The binder covers a broad face of β-strands and bordering loops on a C1q domain protein from Eubacteriales. This surface mixes leucine, isoleucine and tryptophan with polar asparagine and glutamine side chains, and it takes in both ends of the target chain. Every structure and binding outcome here comes from prediction, and none has been measured.

Target sequence: MQVQLQGSSGGTVANNVNVLFDTVINSPSANITYNAGTGTFFVQQPGNYLISWWVNTDGAGAETTVNFGIRVLSGSVFPSVFASSPSPVTTLQLNGSVLLTVTGTPTTFSLFNNSGATVSYGTSDVQANLVIIGLT

Starting minibinder, 84 residues: SRLQRLVVASNAAADPESGFTSEDLLQINLDQLRNQAEHGVDSVDILIITRDRADAEADAEALRAEWRRLGKTNITIEYFDLNQ

Each round mutates the parent, meaning the best binder design so far.

## Round 1

Q: What does tyrosine in place of Arg51 do in a binder loop?

A: The modelled interface deteriorates sharply. Arginine hydrogen-bonds to the backbone of target Leu135, whereas tyrosine bonds to and rests against target Thr136. Binder Ile49 also loses contact with target Leu50, so the rigid ring may disturb nearby packing.

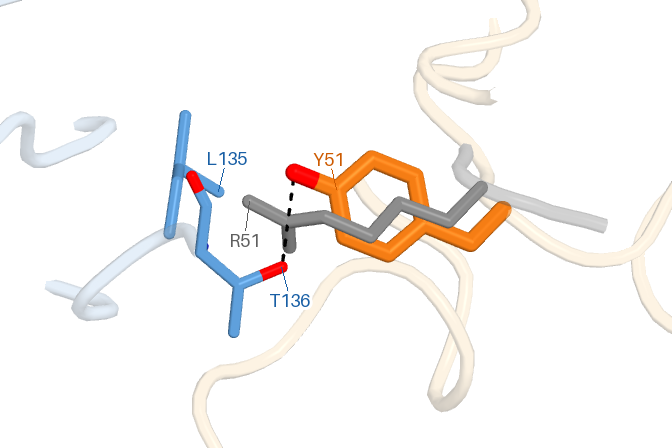
Tyrosine (orange) in place of Arg51 (gray), with target Leu135 and Thr136 (blue). These views use one predicted model apiece and draw its polar contacts as dashes; some don't hold up in repeat predictions, and the text doesn't count them.

## Round 2

Q: How does the binder fare with tryptophan in place of Ala13?

A: It is predicted to bind far worse. This loop alanine only grazes target Gly134 and Leu135, and the variant cannot be placed reliably. There may be too little room for an indole ring.

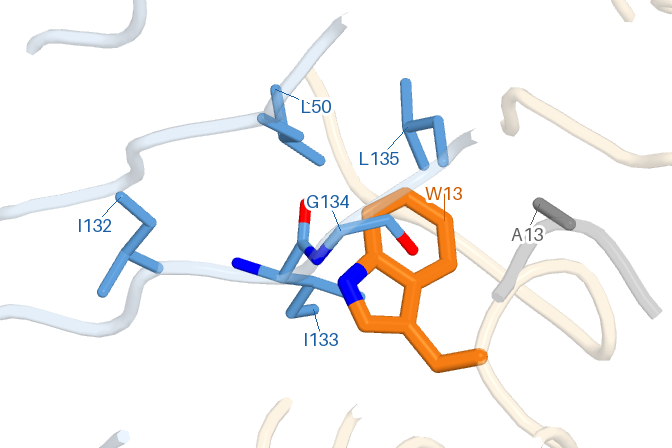
Tryptophan in place of Ala13, overlaid on the parent's pose near target Gly134 and Leu135.

## Round 3

Q: What follows from glutamate in place of Gln4 and serine in place of Ala12?

A: The modelled interface improves, and this variant becomes the parent. On the binder's first strand, glutamate keeps glutamine's hydrogen bond to target Asn95, while loop position 12 has no lasting contact before or after. Binder Arg2 gains a bond to the backbone of target Gln93, and binder Val7 meets target Leu50. The strand may sit better, but neither mutation can be credited alone.

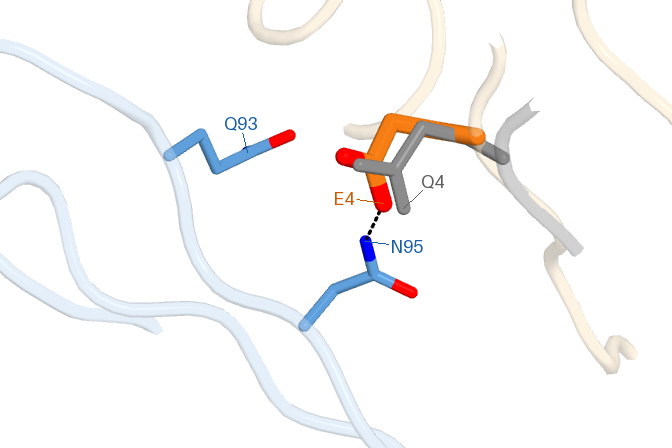
Glutamate in place of Gln4, with target Gln93 and Asn95.

## Round 4

Q: What about leucine in place of both Glu4 and Asp24?

A: The predicted effect is negative. Leu4 cannot keep the side-chain hydrogen bond to target Asn95. On the first helix, Leu24 trades a bond to target Asn26 for packing against it and Pro28. Backbone bonds appear elsewhere, but apparently do not offset the loss of polar partners.

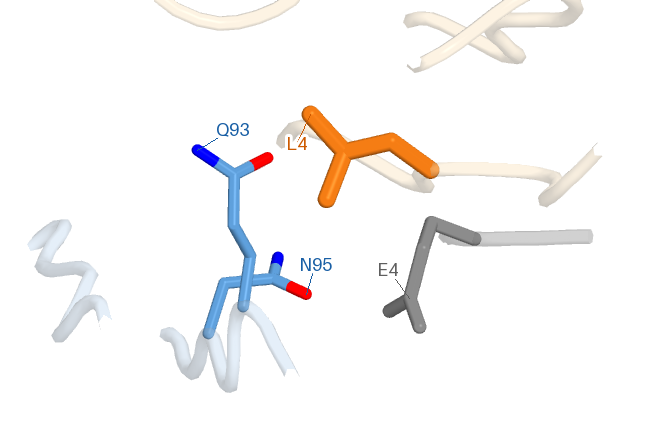
Leucine in place of Glu4, with target Gln93 and Asn95.

## Round 5

Q: What happens with glycine in place of Ser18?

A: The mutation is predicted to impair binding. This loop serine brushes target Pro28, Ser29 and Gly134, while glycine makes no stable contact. Binder Gln32 and His39 also lose hydrogen bonds to target Ser52 and Asn56, respectively. A more flexible loop is one possible cause.

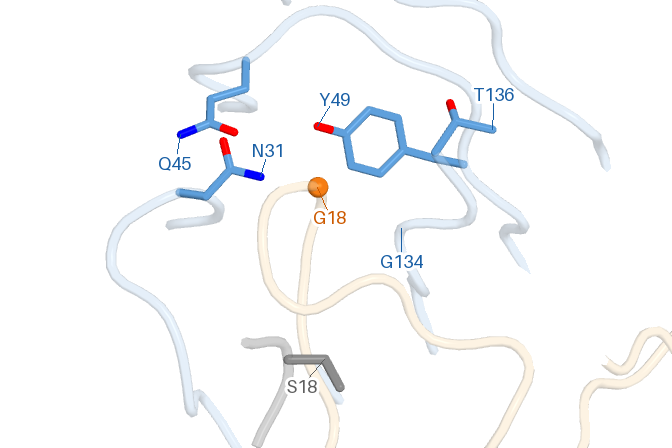
Glycine in place of Ser18, with the parent overlaid on the new pose near target Gly134 and Thr136.

## Round 6

Q: How do alanine in place of Val8 and lysine in place of His39 affect the design?

A: It is predicted to bind much worse, with no dependable placement. In the parent, strand residue Val8 lightly touches target Leu50, while loop residue His39 hydrogen-bonds to target Asn56 and packs against it and Gln93. Losing either a strand-favoring valine or the histidine ring could be responsible.

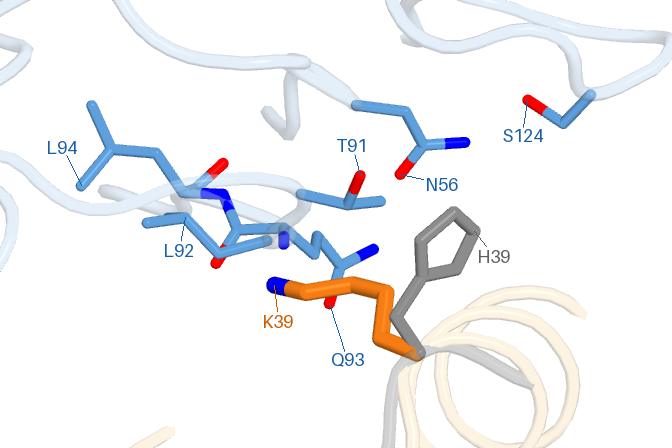
Lysine in place of His39, overlaid on the parent's pose near target Asn56 and Gln93.

## Round 7

Q: What comes of asparagine in place of Gln36, on the first helix?

A: The variant is predicted to bind better and becomes the parent. The shorter amide keeps the hydrogen bond to target Gln93 and adds one to Asn95. Binder Gln32 switches its bond from target Ser52 to Asn95 as well. This network seems to outweigh losses at binder Val7 and His39.

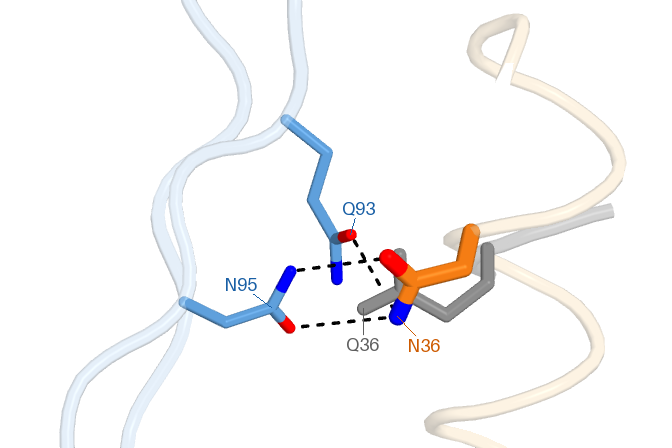
Asparagine in place of Gln36, with target Gln93 and Asn95.

## Round 8

Q: What do glutamine in place of Arg2 and phenylalanine in place of Ile49 bring?

A: The modelled interface deteriorates. Gln2 preserves arginine's contacts with target Leu92 and Gln93. On the second strand, Phe49 leaves target Leu50 for Leu99 and Leu135, and binder Asp24 and Gln32 lose hydrogen bonds. The cause could be the larger ring, the lost charge or both.

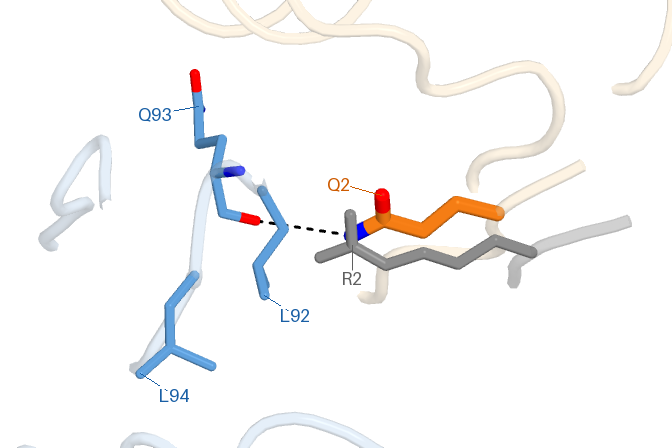
Glutamine in place of Arg2, with target Leu92, Gln93 and Leu94.

## Round 9

Q: What is the result of leucine in place of Phe20 and tryptophan in place of Leu25?

A: The predicted effect is strongly negative, leaving the binder's position uncertain. The parent's loop residue Phe20 lies across target Met1, Asn26, Pro28, Val131 and Ile133, and its helix residue Leu25 also meets Ile133. Shrinking one and enlarging the other probably spoils a shared hydrophobic fit.

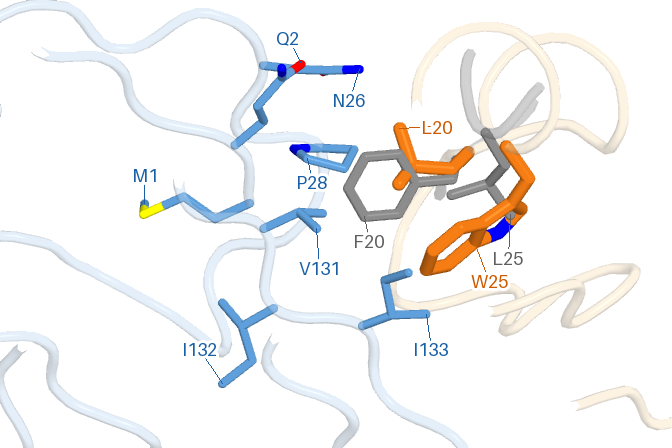
Leucine in place of Phe20 and tryptophan in place of Leu25, overlaid on the parent's pose near target Pro28 and Ile133.

## Round 10

Q: And lysine in place of Arg2, with alanine in place of Leu25?

A: The pair is predicted to impair binding severely, and no reliable complex emerges. Alanine may be too short to cover target Ile133. Lysine keeps the charge but may miss arginine's contacts with target Leu92 and Gln93. The two effects cannot be separated.

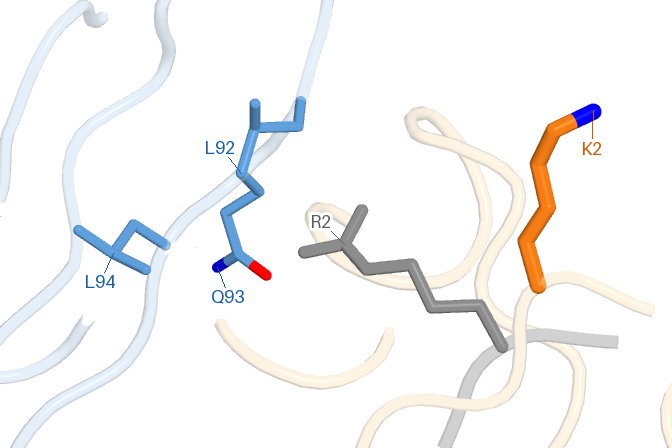
Lysine in place of Arg2, overlaid on the parent's pose near target Leu92 and Gln93.

## Round 11

Q: How does aspartate in place of Glu4 compare with the parent?

A: It is predicted to bind far worse and has no trustworthy pose. The charge is the same but the side chain is shorter, suggesting that reach matters for the hydrogen bond to target Asn95. Aspartate also tends to suit strands less well.

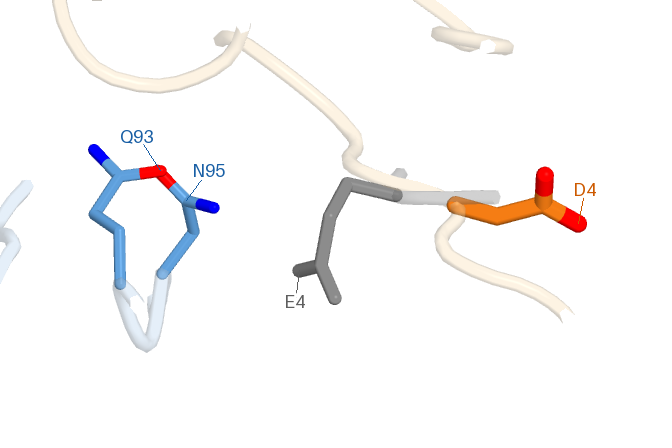
Aspartate in place of Glu4, overlaid on the parent's pose near target Gln93 and Asn95.

## Round 12

Q: What does leucine in place of Ile49 do?

A: Predicted binding is essentially unchanged, so the parent stays. Both isomers pack against target Leu50, which suggests that either aliphatic shape fits. Hydrogen bonds rearrange near the target's C-terminus without evident net benefit.

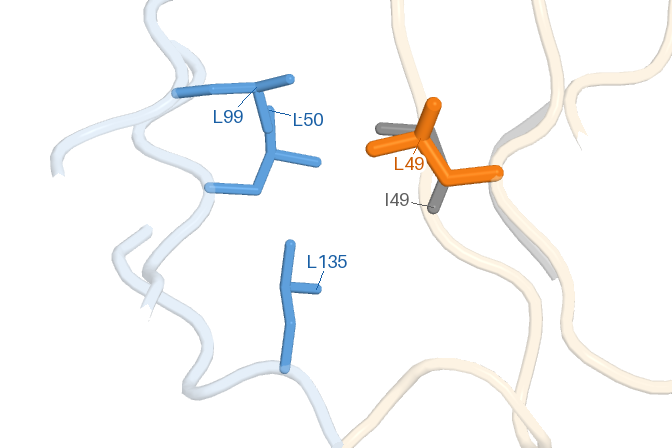
Leucine in place of Ile49, with target Leu50, Leu99 and Leu135.

## Round 13

Q: What happens with histidine in place of Asn35 and phenylalanine in place of His39?

A: The modelled interface deteriorates greatly. On the helix, His35 still packs against target Trp54 and Gln93 but lacks asparagine's hydrogen bond to Asn56. Phe39 stays against target Asn56 and exchanges Gln93 for Ser124. A nonpolar ring may suit this polar patch poorly, though neither mutation is isolated.

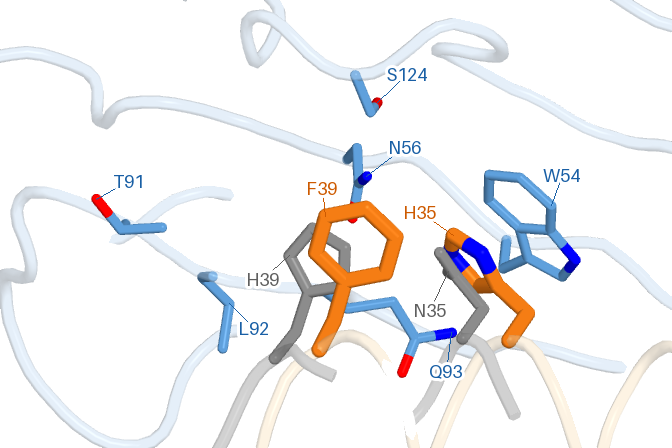
Histidine in place of Asn35 and phenylalanine in place of His39, with target Trp54, Asn56 and Gln93.

## Round 14

Q: What follows from lysine in place of Leu6 and phenylalanine in place of Leu25?

A: The design is predicted to bind much worse, and its docking is unresolved. In the parent, strand residue Leu6 rests on target Asn95 and Leu25 on target Ile133. Added charge at the first site or added bulk at the second could disrupt that packing.

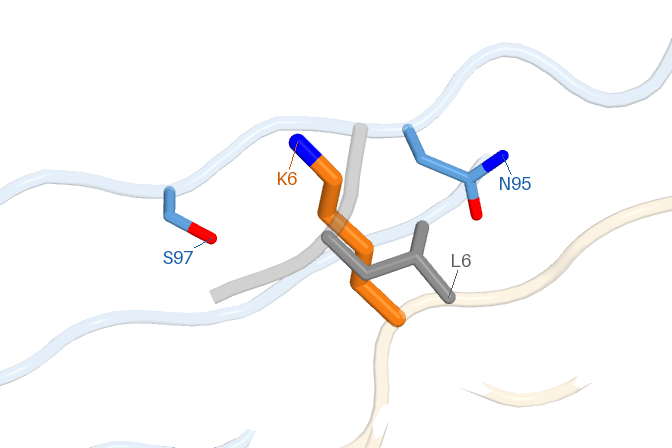
Lysine in place of Leu6, overlaid on the parent's pose near target Asn95 and Ser97.

## Round 15

Q: How does the design respond to threonine in place of Gln32?

A: The predicted effect is about neutral, and the parent is retained. This helix position still packs against target Trp54, and its hydrogen bond moves from target Asn95 to Trp54, apparently an even trade.

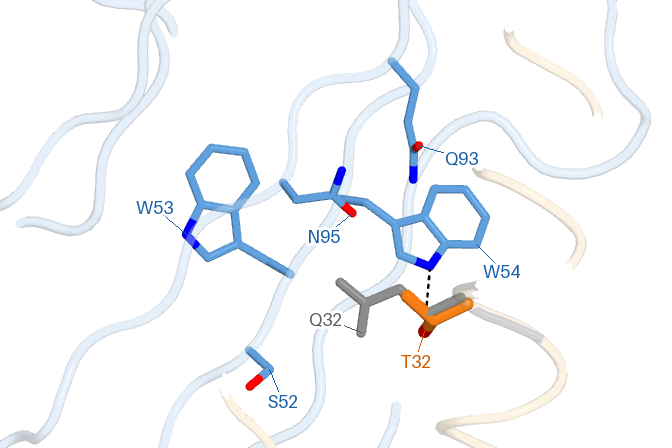
Threonine in place of Gln32, with target Trp54 and Asn95.

## Round 16

Q: What about threonine in place of Gln32 together with histidine in place of Asn35?

A: The pair is predicted to improve binding and is carried forward. Thr32 packs against target Trp54 without glutamine's bond to Asn95. His35 lies against target Trp54 and Asn56, hydrogen-bonding to Gln93 where asparagine bonds to Asn56. Binder Glu4 and Ala13 gain bonds to the target backbone. Since threonine alone is neutral, histidine appears to tip the balance, though it may need threonine nearby.

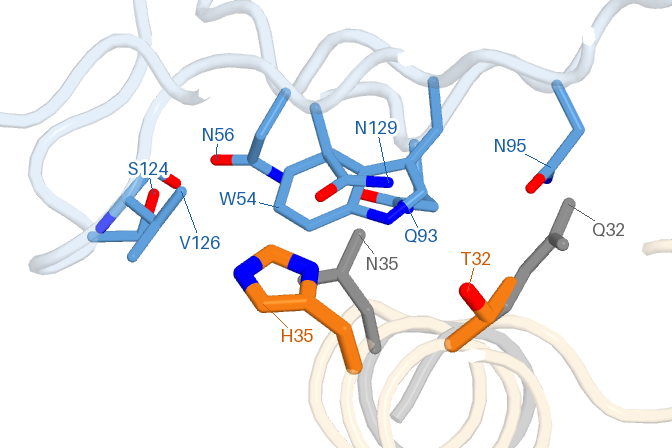
Threonine in place of Gln32 and histidine in place of Asn35, with target Trp54, Asn56 and Gln93.

## Round 17

Q: What is the effect of threonine in place of Ile49?

A: The variant is predicted to bind far worse and cannot be positioned with confidence. The parent's Ile49 contacts target Leu50 and Leu99. Threonine is similarly branched but smaller and polar, probably a poor match for these leucines.

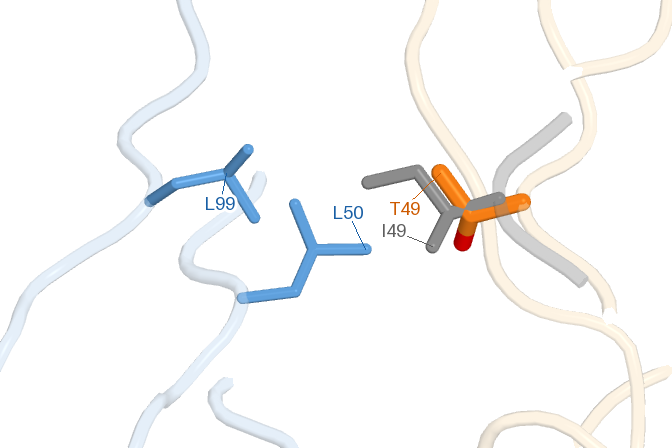
Threonine in place of Ile49, overlaid on the parent's pose near target Leu50 and Leu99.

## Round 18

Q: What does glutamine in place of Glu4, restoring the starting residue, do?

A: Predicted binding stays about level, so Glu4 remains. Glutamine keeps the hydrogen bonds to target Asn95, adds packing there and at Leu94, and bonds to the backbone of target Gln93 as binder Arg2 lets go of it. Negative charge seems unnecessary here.

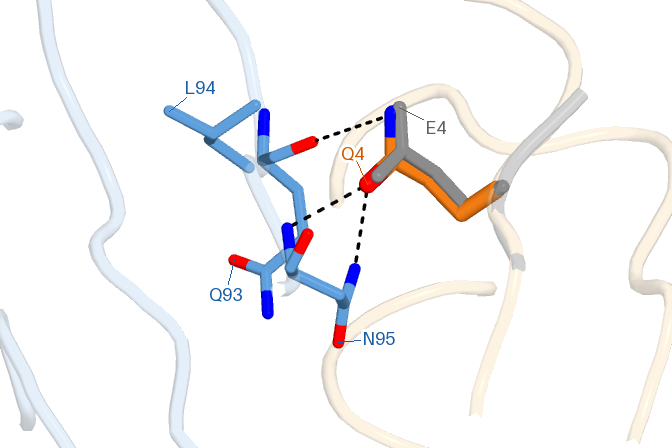
Glutamine in place of Glu4, with target Gln93, Leu94 and Asn95.

## Round 19

Q: How do phenylalanine in place of Ala13 and leucine in place of Asp15 fare?

A: The predicted effect is strongly negative. The parent's loop forms backbone-to-backbone hydrogen bonds from Ala13 to target Thr136 and from Asp15 to target Gly134. Both vanish: Phe13 packs against target Ile133 and Leu135, while Leu15 finds no steady partner. The new side chains probably reshape the loop.

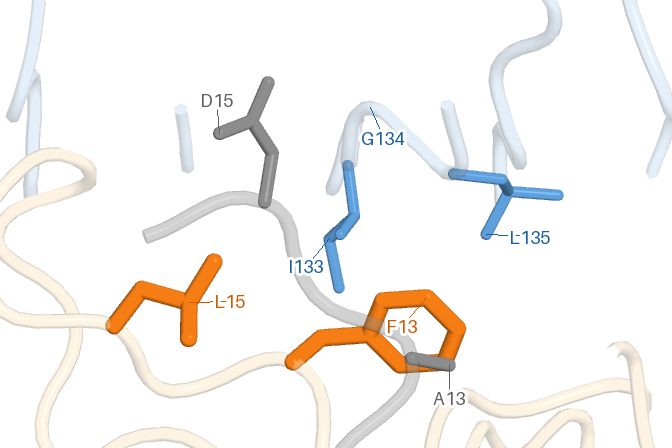
Phenylalanine in place of Ala13 and leucine in place of Asp15, with the parent overlaid on the new pose near target Ile133, Gly134 and Leu135.

## What the predictions favor

The best design comes from round 16 and is predicted to bind far better than the start. It carries Glu4, Ser12, Thr32, His35 and Asn36.

Final sequence: SRLERLVVASNSAADPESGFTSEDLLQINLDTLRHNAEHGVDSVDILIITRDRADAEADAEALRAEWRRLGKTNITIEYFDLNQ

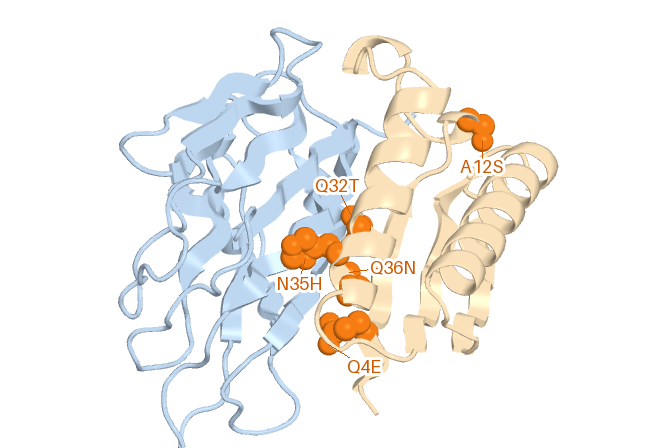
The final complex, with the target pale blue, the binder pale orange and side chains that differ from the start as orange spheres.

Around target Trp54, Asn56, Gln93 and Asn95, the predictions favor polar side chains of suitable reach: glutamate or glutamine at binder position 4, asparagine at 36, and threonine at 32 paired with histidine at 35, alongside the original His39.

On the hydrophobic patches, they favor isoleucine or leucine at binder position 49 against target Leu50, and keeping binder Phe20 and Leu25 over target Ile133. Every replacement of those last two fares badly, though always alongside another mutation. At the target's C-terminus, they favor binder Ala13, Asp15, Ser18 and Arg51, which hydrogen-bond to its backbone.

The predictions argue against aromatic bulk at binder position 13, tyrosine at 51, glycine at 18, a shortened acid at 4 and a small polar residue at 49. Variants that trade hydrogen bonds for hydrophobic side chains are repeatedly predicted to bind worse, even when they gain packing.